# Reshaping a minibinder for a 14-3-3 protein

The target is a 14-3-3 domain-containing protein from Pentapetalae.

Target sequence: MFKKISNIANSELAPTHPIRLGLALNFSVFYYEILNSPDRACNLAKQAFDEAIAELDTLGEESYKDSTLIMQLLRDNLTLWTSDMQDDPTDDIKEAAPAAPKPADEQQS

Starting minibinder sequence: MSIDELKAELQSLIDELFALRPGSPEYVEQLEKIVEVLKKLLEYNKRERETAEDKAELEEKIEAFEFMIAVIQIEIEYYKRIIAAEQQ

Predicted complex (target, then binder):
């Protein structure tokens, strides 16, 4: 009887829910590939991954496989994107934030 | 609105989205705002395509905008159904 109310409460999206994780993944890729904003891409992907890690016990059996797959994709993208930025001699990764010193020509973007 | 201003607005909306309670009416409203800005960016790129000599990059961007809009609209529909069921 009160399962309907419980199902509505359970449908509130935790950081581990695959729809929320998938949206974060899609936006991070969009930042990186389309908006030319690699620092924002990494920050969003990292934030989503870290929030999901902090609440891993909210993983439901119905969504566990999808959620962990998306979390792996977020981490893989972070690894790839930080490696790509490493090939350009910047210190973006060292500061863990958008690279303020990267724009020596452009001043501090 | 310039393309840079639209990109900045999109970034702000996305940053604010993840501070909202997922599935709340405010979260859905935020997603709708994001779709509006994405549509403006889509139209901007479609207009640039009309005069571009190299259209390949613009076509990839246009497809990416269309994909993102479609995915977000599916998510909006999902949450609206949850909100309507909750108000039942």
């Amino acid at each position: 009887m009160f399962k309907k109310i419980s199902n509505i409460a359970n449908s509130e999206l935790a950081p581990t829910h695959p729809i929320r994780l998938g949206l974060a993944l899609n936006f991070s890729v969009f930042y990186y590939e389309i908006l030319n904003s690699p620092d924002r891409a990494c920050n969003l992907a990292k934030q989503a991954f870290d929030e999901a890690i902090a609440e891993l016990d909210t993983l439901g059996e119905e969504s566990y496989k999808d959620s962990t797959l998306i979390m792996q994709l977020l981490r893989d993208n972070l690894t790839l994107w930080t490696s790509d930025m490493q090939d350009d001699p910047t210190d973006d990764i060292k500061e863990a934030a958008p690279a303020a010193p990267k724009p020596a020509d452009e001043q501090q973007s | 609105m310039s393309i840079d201003e639209l990109k900045a607005e999109l970034q702000s909306l996305i940053d604010e989205l993840f501070a909202l309670r997922p599935g709340s009416p405010e979260y859905v409203e935020q997603l709708e705002k994001i779709v509006e800005v994405l549509k403006k960016l889509l139209e901007y790129n479609k207009r640039e395509r009309e005069t571009a000599e190299d259209k390949a990059e613009l076509e990839e961007k246009i497809e990416a905008f269309e994909f993102m809009i479609a995915v977000i609209q599916i998510e909006i529909e999902y949450y609206k159904r949850i909100i309507a069921a909750e108000q039942q």

All structures and effects on binding described here are computed predictions, not measurements.

## Around the target's Phe30 and Leu35

The first step is Lys7Trp/Phe65Tyr. Lys7, in the binder's first helix, rests on target Leu35, while Phe65, in its third, lies against target Phe30 and Ile34. Predicted target engagement is comparable to that of the starting design, which is retained. Trp7 still meets Leu35, but Tyr65 touches only Phe30, and binder Gln11 loses a backbone hydrogen bond to target Tyr31. The larger side chains find no new partners.

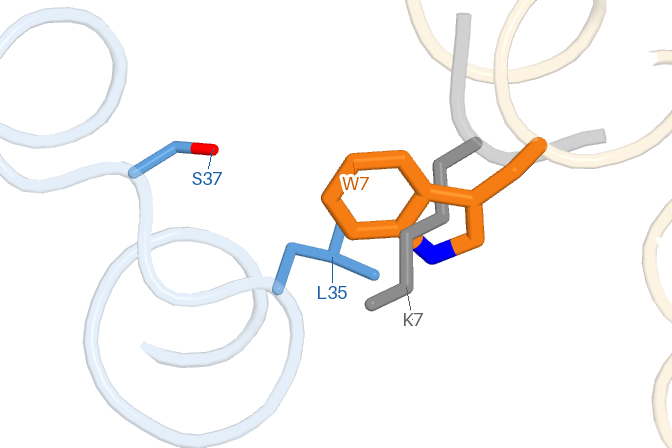
Lys7Trp beside target Leu35 and Ser37, with the old side chain gray, the new one orange and target residues blue. Here and below, any dashes link polar atoms that lie close in one sampled model; the text counts only contacts that most of the models share.

Next comes Ile34Met/Met68Asn. The binder's Ile34, in the second helix, touches target Phe27, and its Met68, in the third, spans target Asn26, Phe27 and Phe30. Set against the best design so far, the variant is predicted to be a weaker binder and is dropped. It cannot be placed reliably on the target. Short, polar asparagine may suit the aromatic rings poorly, though either mutation could be responsible.

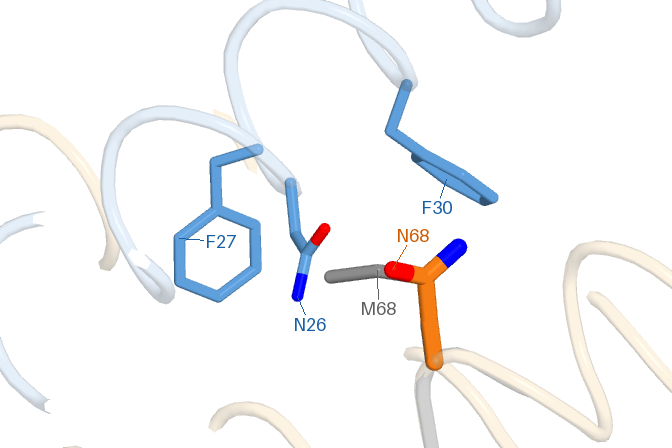
Met68Asn laid onto the earlier design's pose, with target Asn26, Phe27 and Phe30.

## The first helix and the loop after it

Glu16Ala trims a first-helix side chain that has no stable contact with the target. The modelled interaction keeps the strength of the best design so far, and the mutation is not adopted. Alanine finds no partner either, suggesting that this position matters little to the interface.

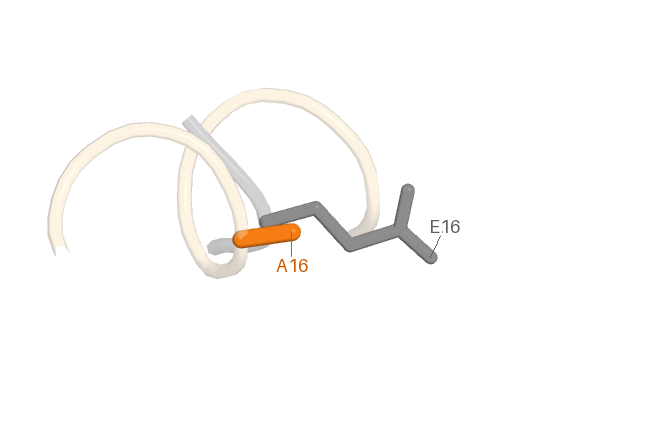
Glu16Ala, with no target residue close enough to draw.

Pro22Ser/Glu60Lys changes a loop proline that leans on target Arg20 and a third-helix glutamate with no regular partner. The pair is predicted to favor complex formation and is carried forward. Ser22 hydrogen-bonds to the backbone of target Leu13, Lys60 grazes target Glu33, and binder Lys7 leaves target Leu35. The new hydroxyl may anchor the loop, or the charge reversal may suit Glu33; this step cannot separate the two.

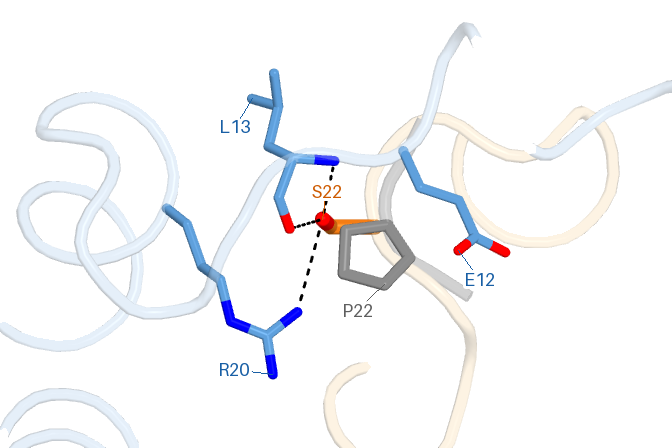
Pro22Ser with target Glu12, Leu13 and Arg20, the old binder laid onto the new pose.

Leu10Lys/Asp15Pro alters the first helix, where Leu10 touches target Leu35, and Asp15 makes a hydrogen bond to target Tyr31 and a salt bridge to target Arg40. The expected effect on binding is a large reduction, so both are discarded. No dependable pose emerges. Lysine brings charge to a nonpolar contact, while proline removes the carboxylate and tends to break helices, so either could do the damage.

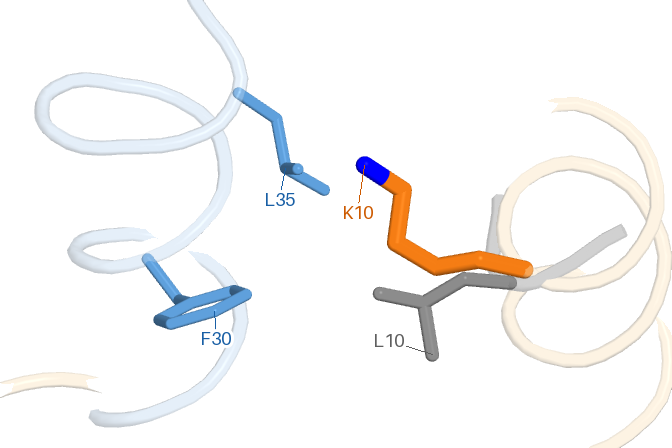
Leu10Lys laid onto the earlier design's pose, with target Phe30 and Leu35.

Arg21Gly removes a loop side chain that lies against target Glu12. Computed engagement is comparable to that of the best design so far, which keeps its arginine. Glycine makes no lasting contact, so the touch on Glu12 appears dispensable.

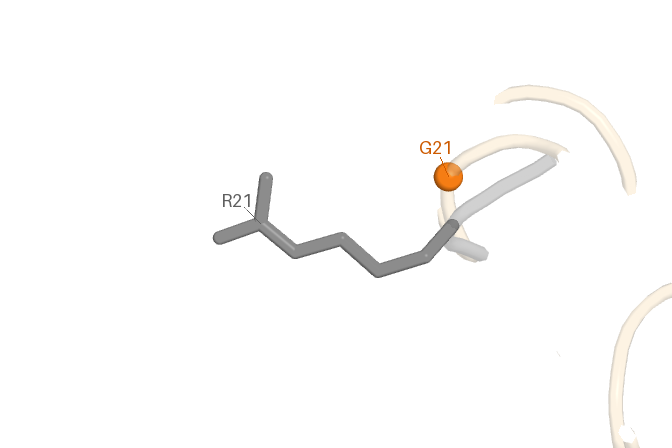
Arg21Gly, the old binder laid onto the new pose, with no target residue near enough to show.

## Along the third helix

In Pro25Phe/Tyr78Phe, the second-helix proline has no consistent partner, and the third-helix tyrosine sits on target Ile19. The variant is predicted to be an equivalent binder and is set aside. Phe25 gains no contact and Phe78 stays on Ile19, which suggests that the ring makes this contact without needing a hydroxyl.

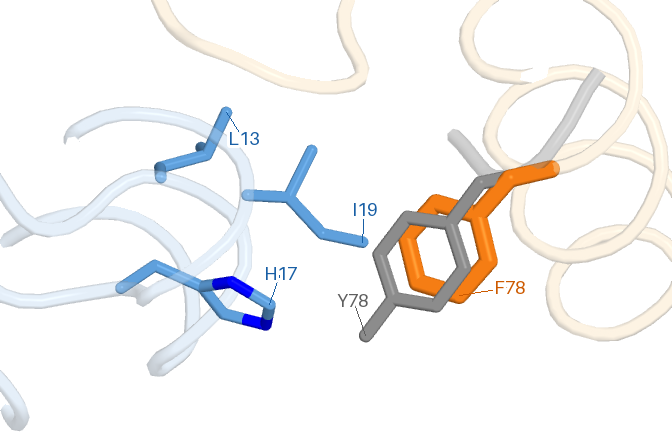
Tyr78Phe with target Leu13, His17 and Ile19.

Phe67His/Glu86Gln changes two third-helix residues. Phe67 brushes target Asn26, while Glu86 meets target Asn10 and hydrogen-bonds to the backbone of target Ser11. The interaction holds its predicted strength, and the best design so far stands. His67 has no stable partner and Gln86 only skims target Ala9, so the old contacts probably contribute little.

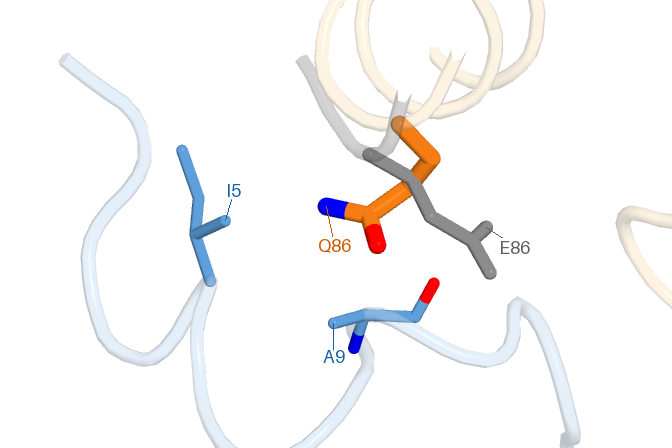
Glu86Gln with target Ile5 and Ala9, the old binder laid onto the new pose.

## Facing the target's Phe27, Tyr31 and Arg40

The next step is Phe18Tyr/Glu63Leu. Phe18, in the first helix, nestles among target Leu23, Ala24, Phe27 and Leu44; Glu63, in the third, makes no lasting contact. The pair is predicted to disfavor complex formation and is dropped. Tyr18 keeps only Phe27 and Leu44, and Leu63 finds no partner. Binder Gln11 also loses hydrogen bonds to target Tyr31 and Ser37, and binder Asp15 loses its bond to Tyr31. A hydroxyl in this nonpolar pocket may nudge the helix, although Tyr18 is not tested alone.

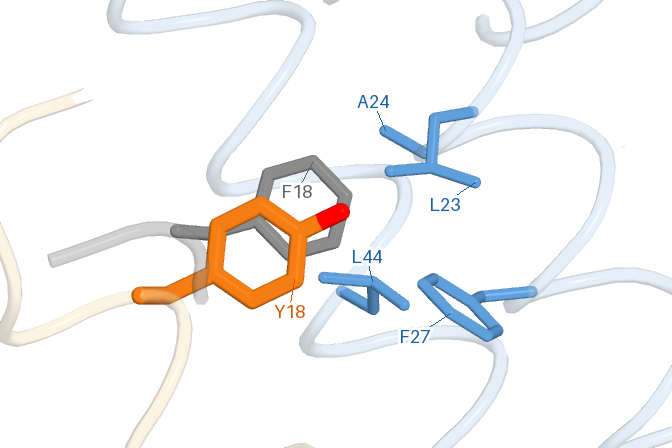
Phe18Tyr with target Leu23, Ala24, Phe27 and Leu44.

Gln11Met replaces a first-helix residue that lies against target Tyr31 and Arg40, hydrogen-bonds to target Ser37 and Arg40, and makes a backbone hydrogen bond to Tyr31. The computed effect on binding is a large improvement, and Met11 is kept. It gives up the glutamine's side-chain bonds, preserves the other contacts and reaches target Leu35. Binder Phe18 also gains a backbone hydrogen bond to target Arg20. Covering nonpolar surface seems to be worth more here than polar bonds, which must compete with water.

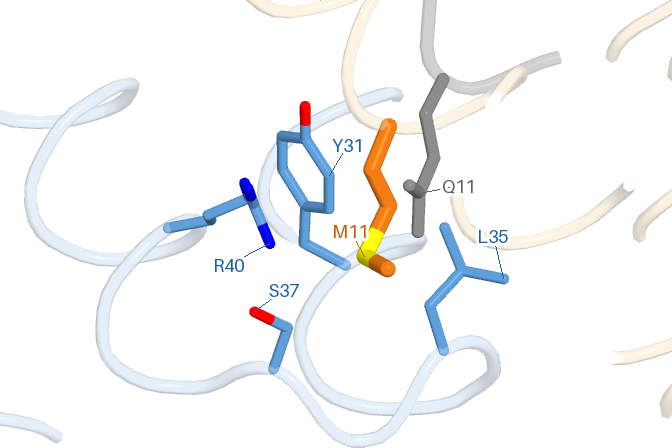
Gln11Met with target Tyr31, Leu35, Ser37 and Arg40.

Ser12Asp/Phe65Tyr changes a first-helix serine with no regular partner and the third-helix ring on target Phe30 and Ile34. Predicted engagement improves relative to the best design so far, and both mutations go forward. Asp12 forms a salt bridge with target Arg40, binder Met11 gains a backbone hydrogen bond to that arginine, and Tyr65 keeps both ring contacts. Charge pairing is a plausible cause, since Phe65Tyr brings no gain alongside Lys7Trp, but neither mutation is isolated.

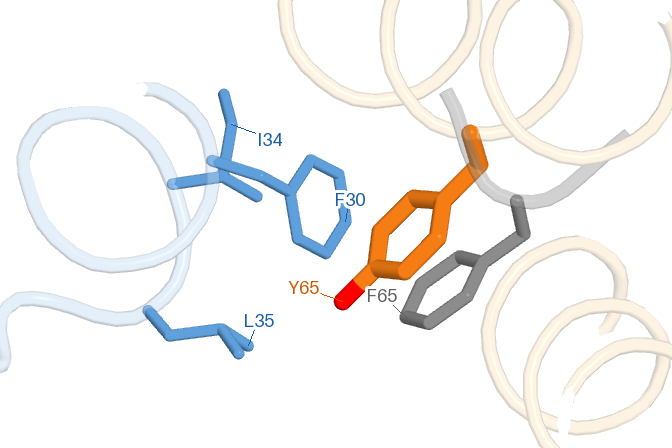
Phe65Tyr with target Phe30, Ile34 and Leu35.

## From the target's Ile19 to its Phe30

In Leu20Trp/Ala85Gln, the loop leucine makes a backbone hydrogen bond to target Arg20, and the third-helix alanine has no stable contact. The variant is expected to be an equivalent binder and is not adopted. Trp20 keeps the backbone bond, which needs no particular side chain, and Gln85 stays unengaged. Binder Phe18 now leans on Arg20 but loses a backbone bond to target Gln47, while binder Met11 and Asp12 lose their bonds to target Arg40. The Asp12 salt bridge therefore seems not to be essential.

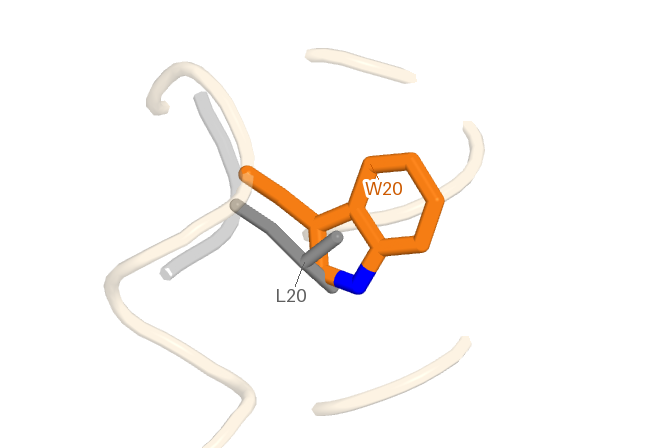
Leu20Trp, with no target residue within drawing range.

Met68Leu alters the third-helix side chain spanning target Asn26, Phe27 and Phe30. The modelled interaction loses a great deal of strength against the best design so far, so methionine stays. Leu68 touches both rings but no longer reaches Asn26. Hydrophobicity alone appears insufficient: shorter, branched leucine probably cannot follow this surface as flexible methionine does.

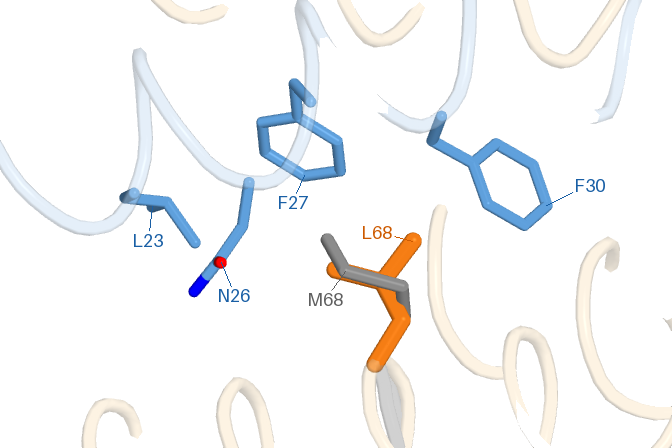
Met68Leu with target Leu23, Asn26, Phe27 and Phe30.

Lys33Arg exchanges a second-helix residue that has no consistent target partner. It is predicted to leave complex formation unaffected and is not kept. Arginine preserves the charge and makes no lasting contact either, which likely explains the result.

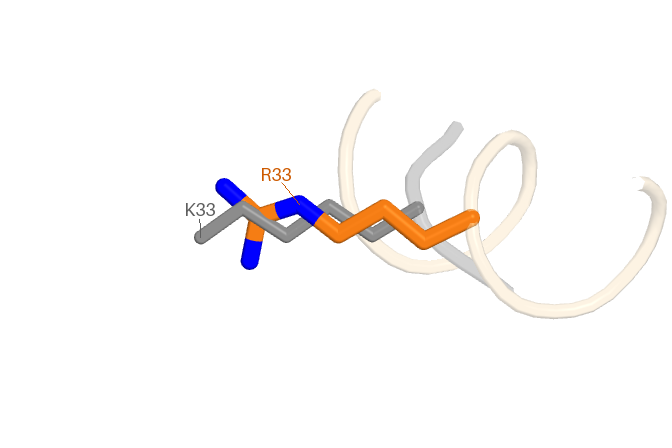
Lys33Arg, with no target residue close enough to show.

Ile72Val/Glu75Asp shortens two third-helix side chains: Ile72 touches target Phe27, and Glu75 lies on target Ile19 and Leu23. The predicted effect on binding is an improvement, and the pair is carried forward. Val72 still meets Phe27, Asp75 only grazes its two neighbors, and binder Tyr78 loses a hydrogen bond to target Glu12. These thinner contacts do not explain the gain, though drawing a charge back from nonpolar surface may help.

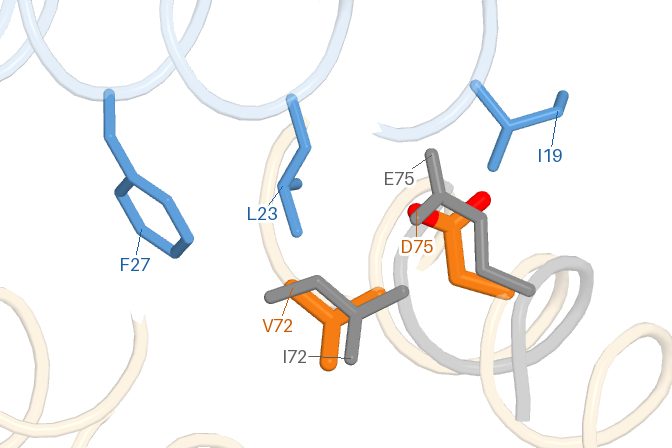
Ile72Val/Glu75Asp with target Ile19, Leu23 and Phe27.

Leu31Tyr/Met68Phe replaces a second-helix leucine that brushes target Leu23 and the methionine across target Asn26, Phe27 and Phe30. Computed engagement is greatly reduced, and the variant is discarded. Its placement is too uncertain to assign contacts. Either rigid ring could crowd the interface, and a poor fit for Phe68 would agree with the sensitivity to shape suggested by Met68Leu.

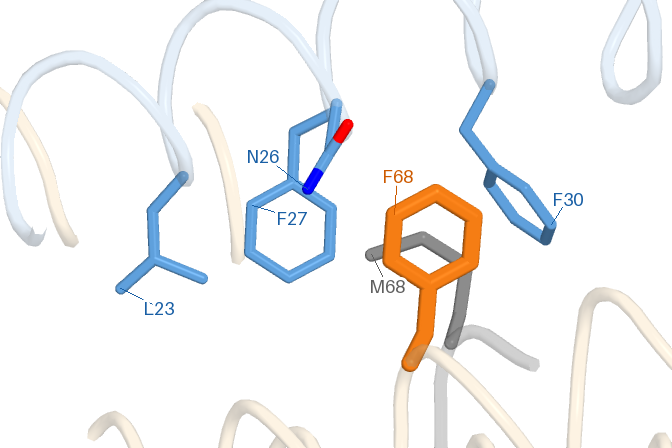
Met68Phe laid onto the earlier design's pose, with target Leu23, Asn26, Phe27 and Phe30.

In Leu38Tyr/Tyr79Arg, the second-helix leucine touches target Phe30, and the third-helix tyrosine covers target Leu13 and Ile19. The variant is predicted to be a much weaker binder and is dropped. Tyr38 reaches target Phe27 as well as Phe30, but Arg79 merely skims target Glu12, Ile19 and Arg20. Binder Phe18 and Leu20 lose backbone bonds to target Gln47 and Arg20 respectively, and binder Ser22 moves its hydrogen bond from Arg20 to the Leu13 backbone. Lost nonpolar cover at position 79, crowding at 38, or both may be responsible.

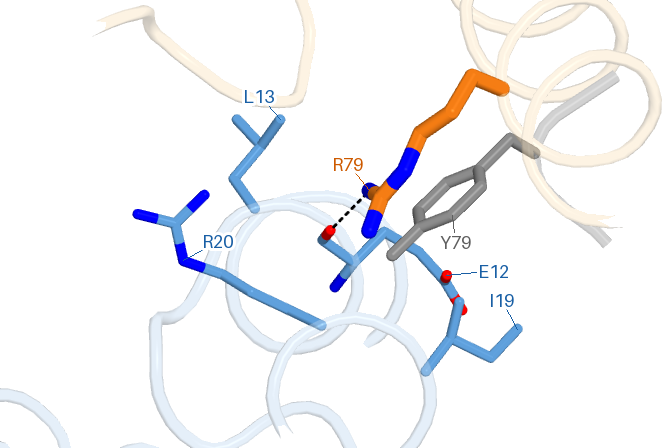
Tyr79Arg with target Glu12, Leu13, Ile19 and Arg20.

Met68Arg puts another long side chain where methionine meets target Asn26, Phe27 and Phe30. The interaction loses much of its predicted strength, and methionine is retained. Arg68 hydrogen-bonds to Asn26 and touches Phe30, but leaves Phe27, and the binder shifts. Its Leu17 and Tyr27 now reach target Phe27 and Leu23 respectively, its Ser22 trades packing against target Leu13 for a backbone bond, and its Phe18 and Leu20 lose their bonds to target Arg20. Length alone appears insufficient too, probably because this aromatic patch accommodates a charged tip poorly.

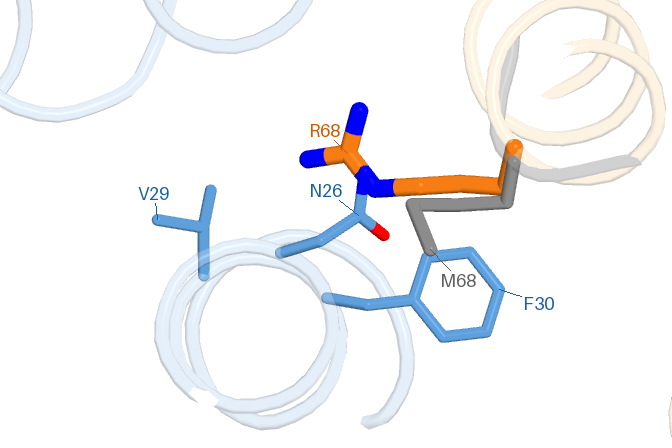
Met68Arg with target Asn26, Val29 and Phe30, the old binder laid onto the new pose.

## The interface as a whole

The best design overall carries Gln11Met/Ser12Asp/Pro22Ser/Glu60Lys/Phe65Tyr/Ile72Val/Glu75Asp. Its interface is modelled with confidence, and it is predicted to bind far better than the starting design.

Final sequence: MSIDELKAELMDLIDELFALRSGSPEYVEQLEKIVEVLKKLLEYNKRERETAEDKAELEKKIEAYEFMIAVVQIDIEYYKRIIAAEQQ

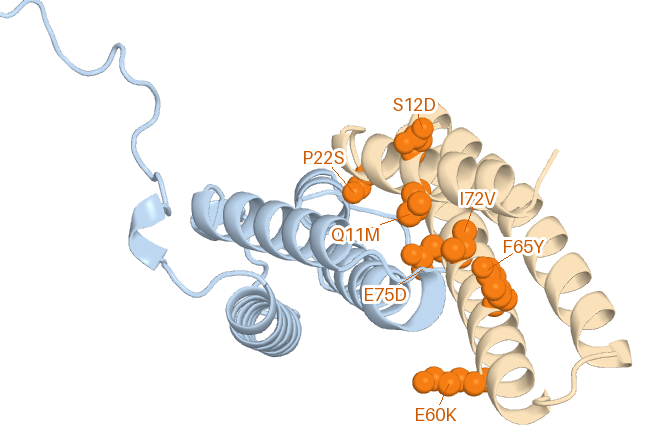
The final complex, with the target pale blue, the binder pale orange and side chains that differ from the start as orange spheres.

The predictions favor a closely fitted nonpolar surface over the target's Phe27 and Phe30. Binder Met68 is central, apparently because it is long, unbranched and uncharged, with binder Ile14, Phe18, Ile34, Leu38, Ala64, Val72 and a ring at 65 around it. Methionine at binder position 11, reaching target Leu35, gives the clearest single gain.

Evidence from paired mutations is less direct. It supports keeping the binder's Leu10, Phe18 and Tyr79, and placing aspartates at its positions 12 and 15 opposite target Arg40. It also favors serine at 22 together with lysine at 60, and shorter side chains at 72 and 75 together.

The predictions argue against replacing Met68, even with leucine, and more tentatively against proline in the first helix or added bulk and polarity at nonpolar contacts. The mutations tried at binder positions 16, 21, 25, 33, 85 and 86, at or beyond the edge of the interface, make little predicted difference.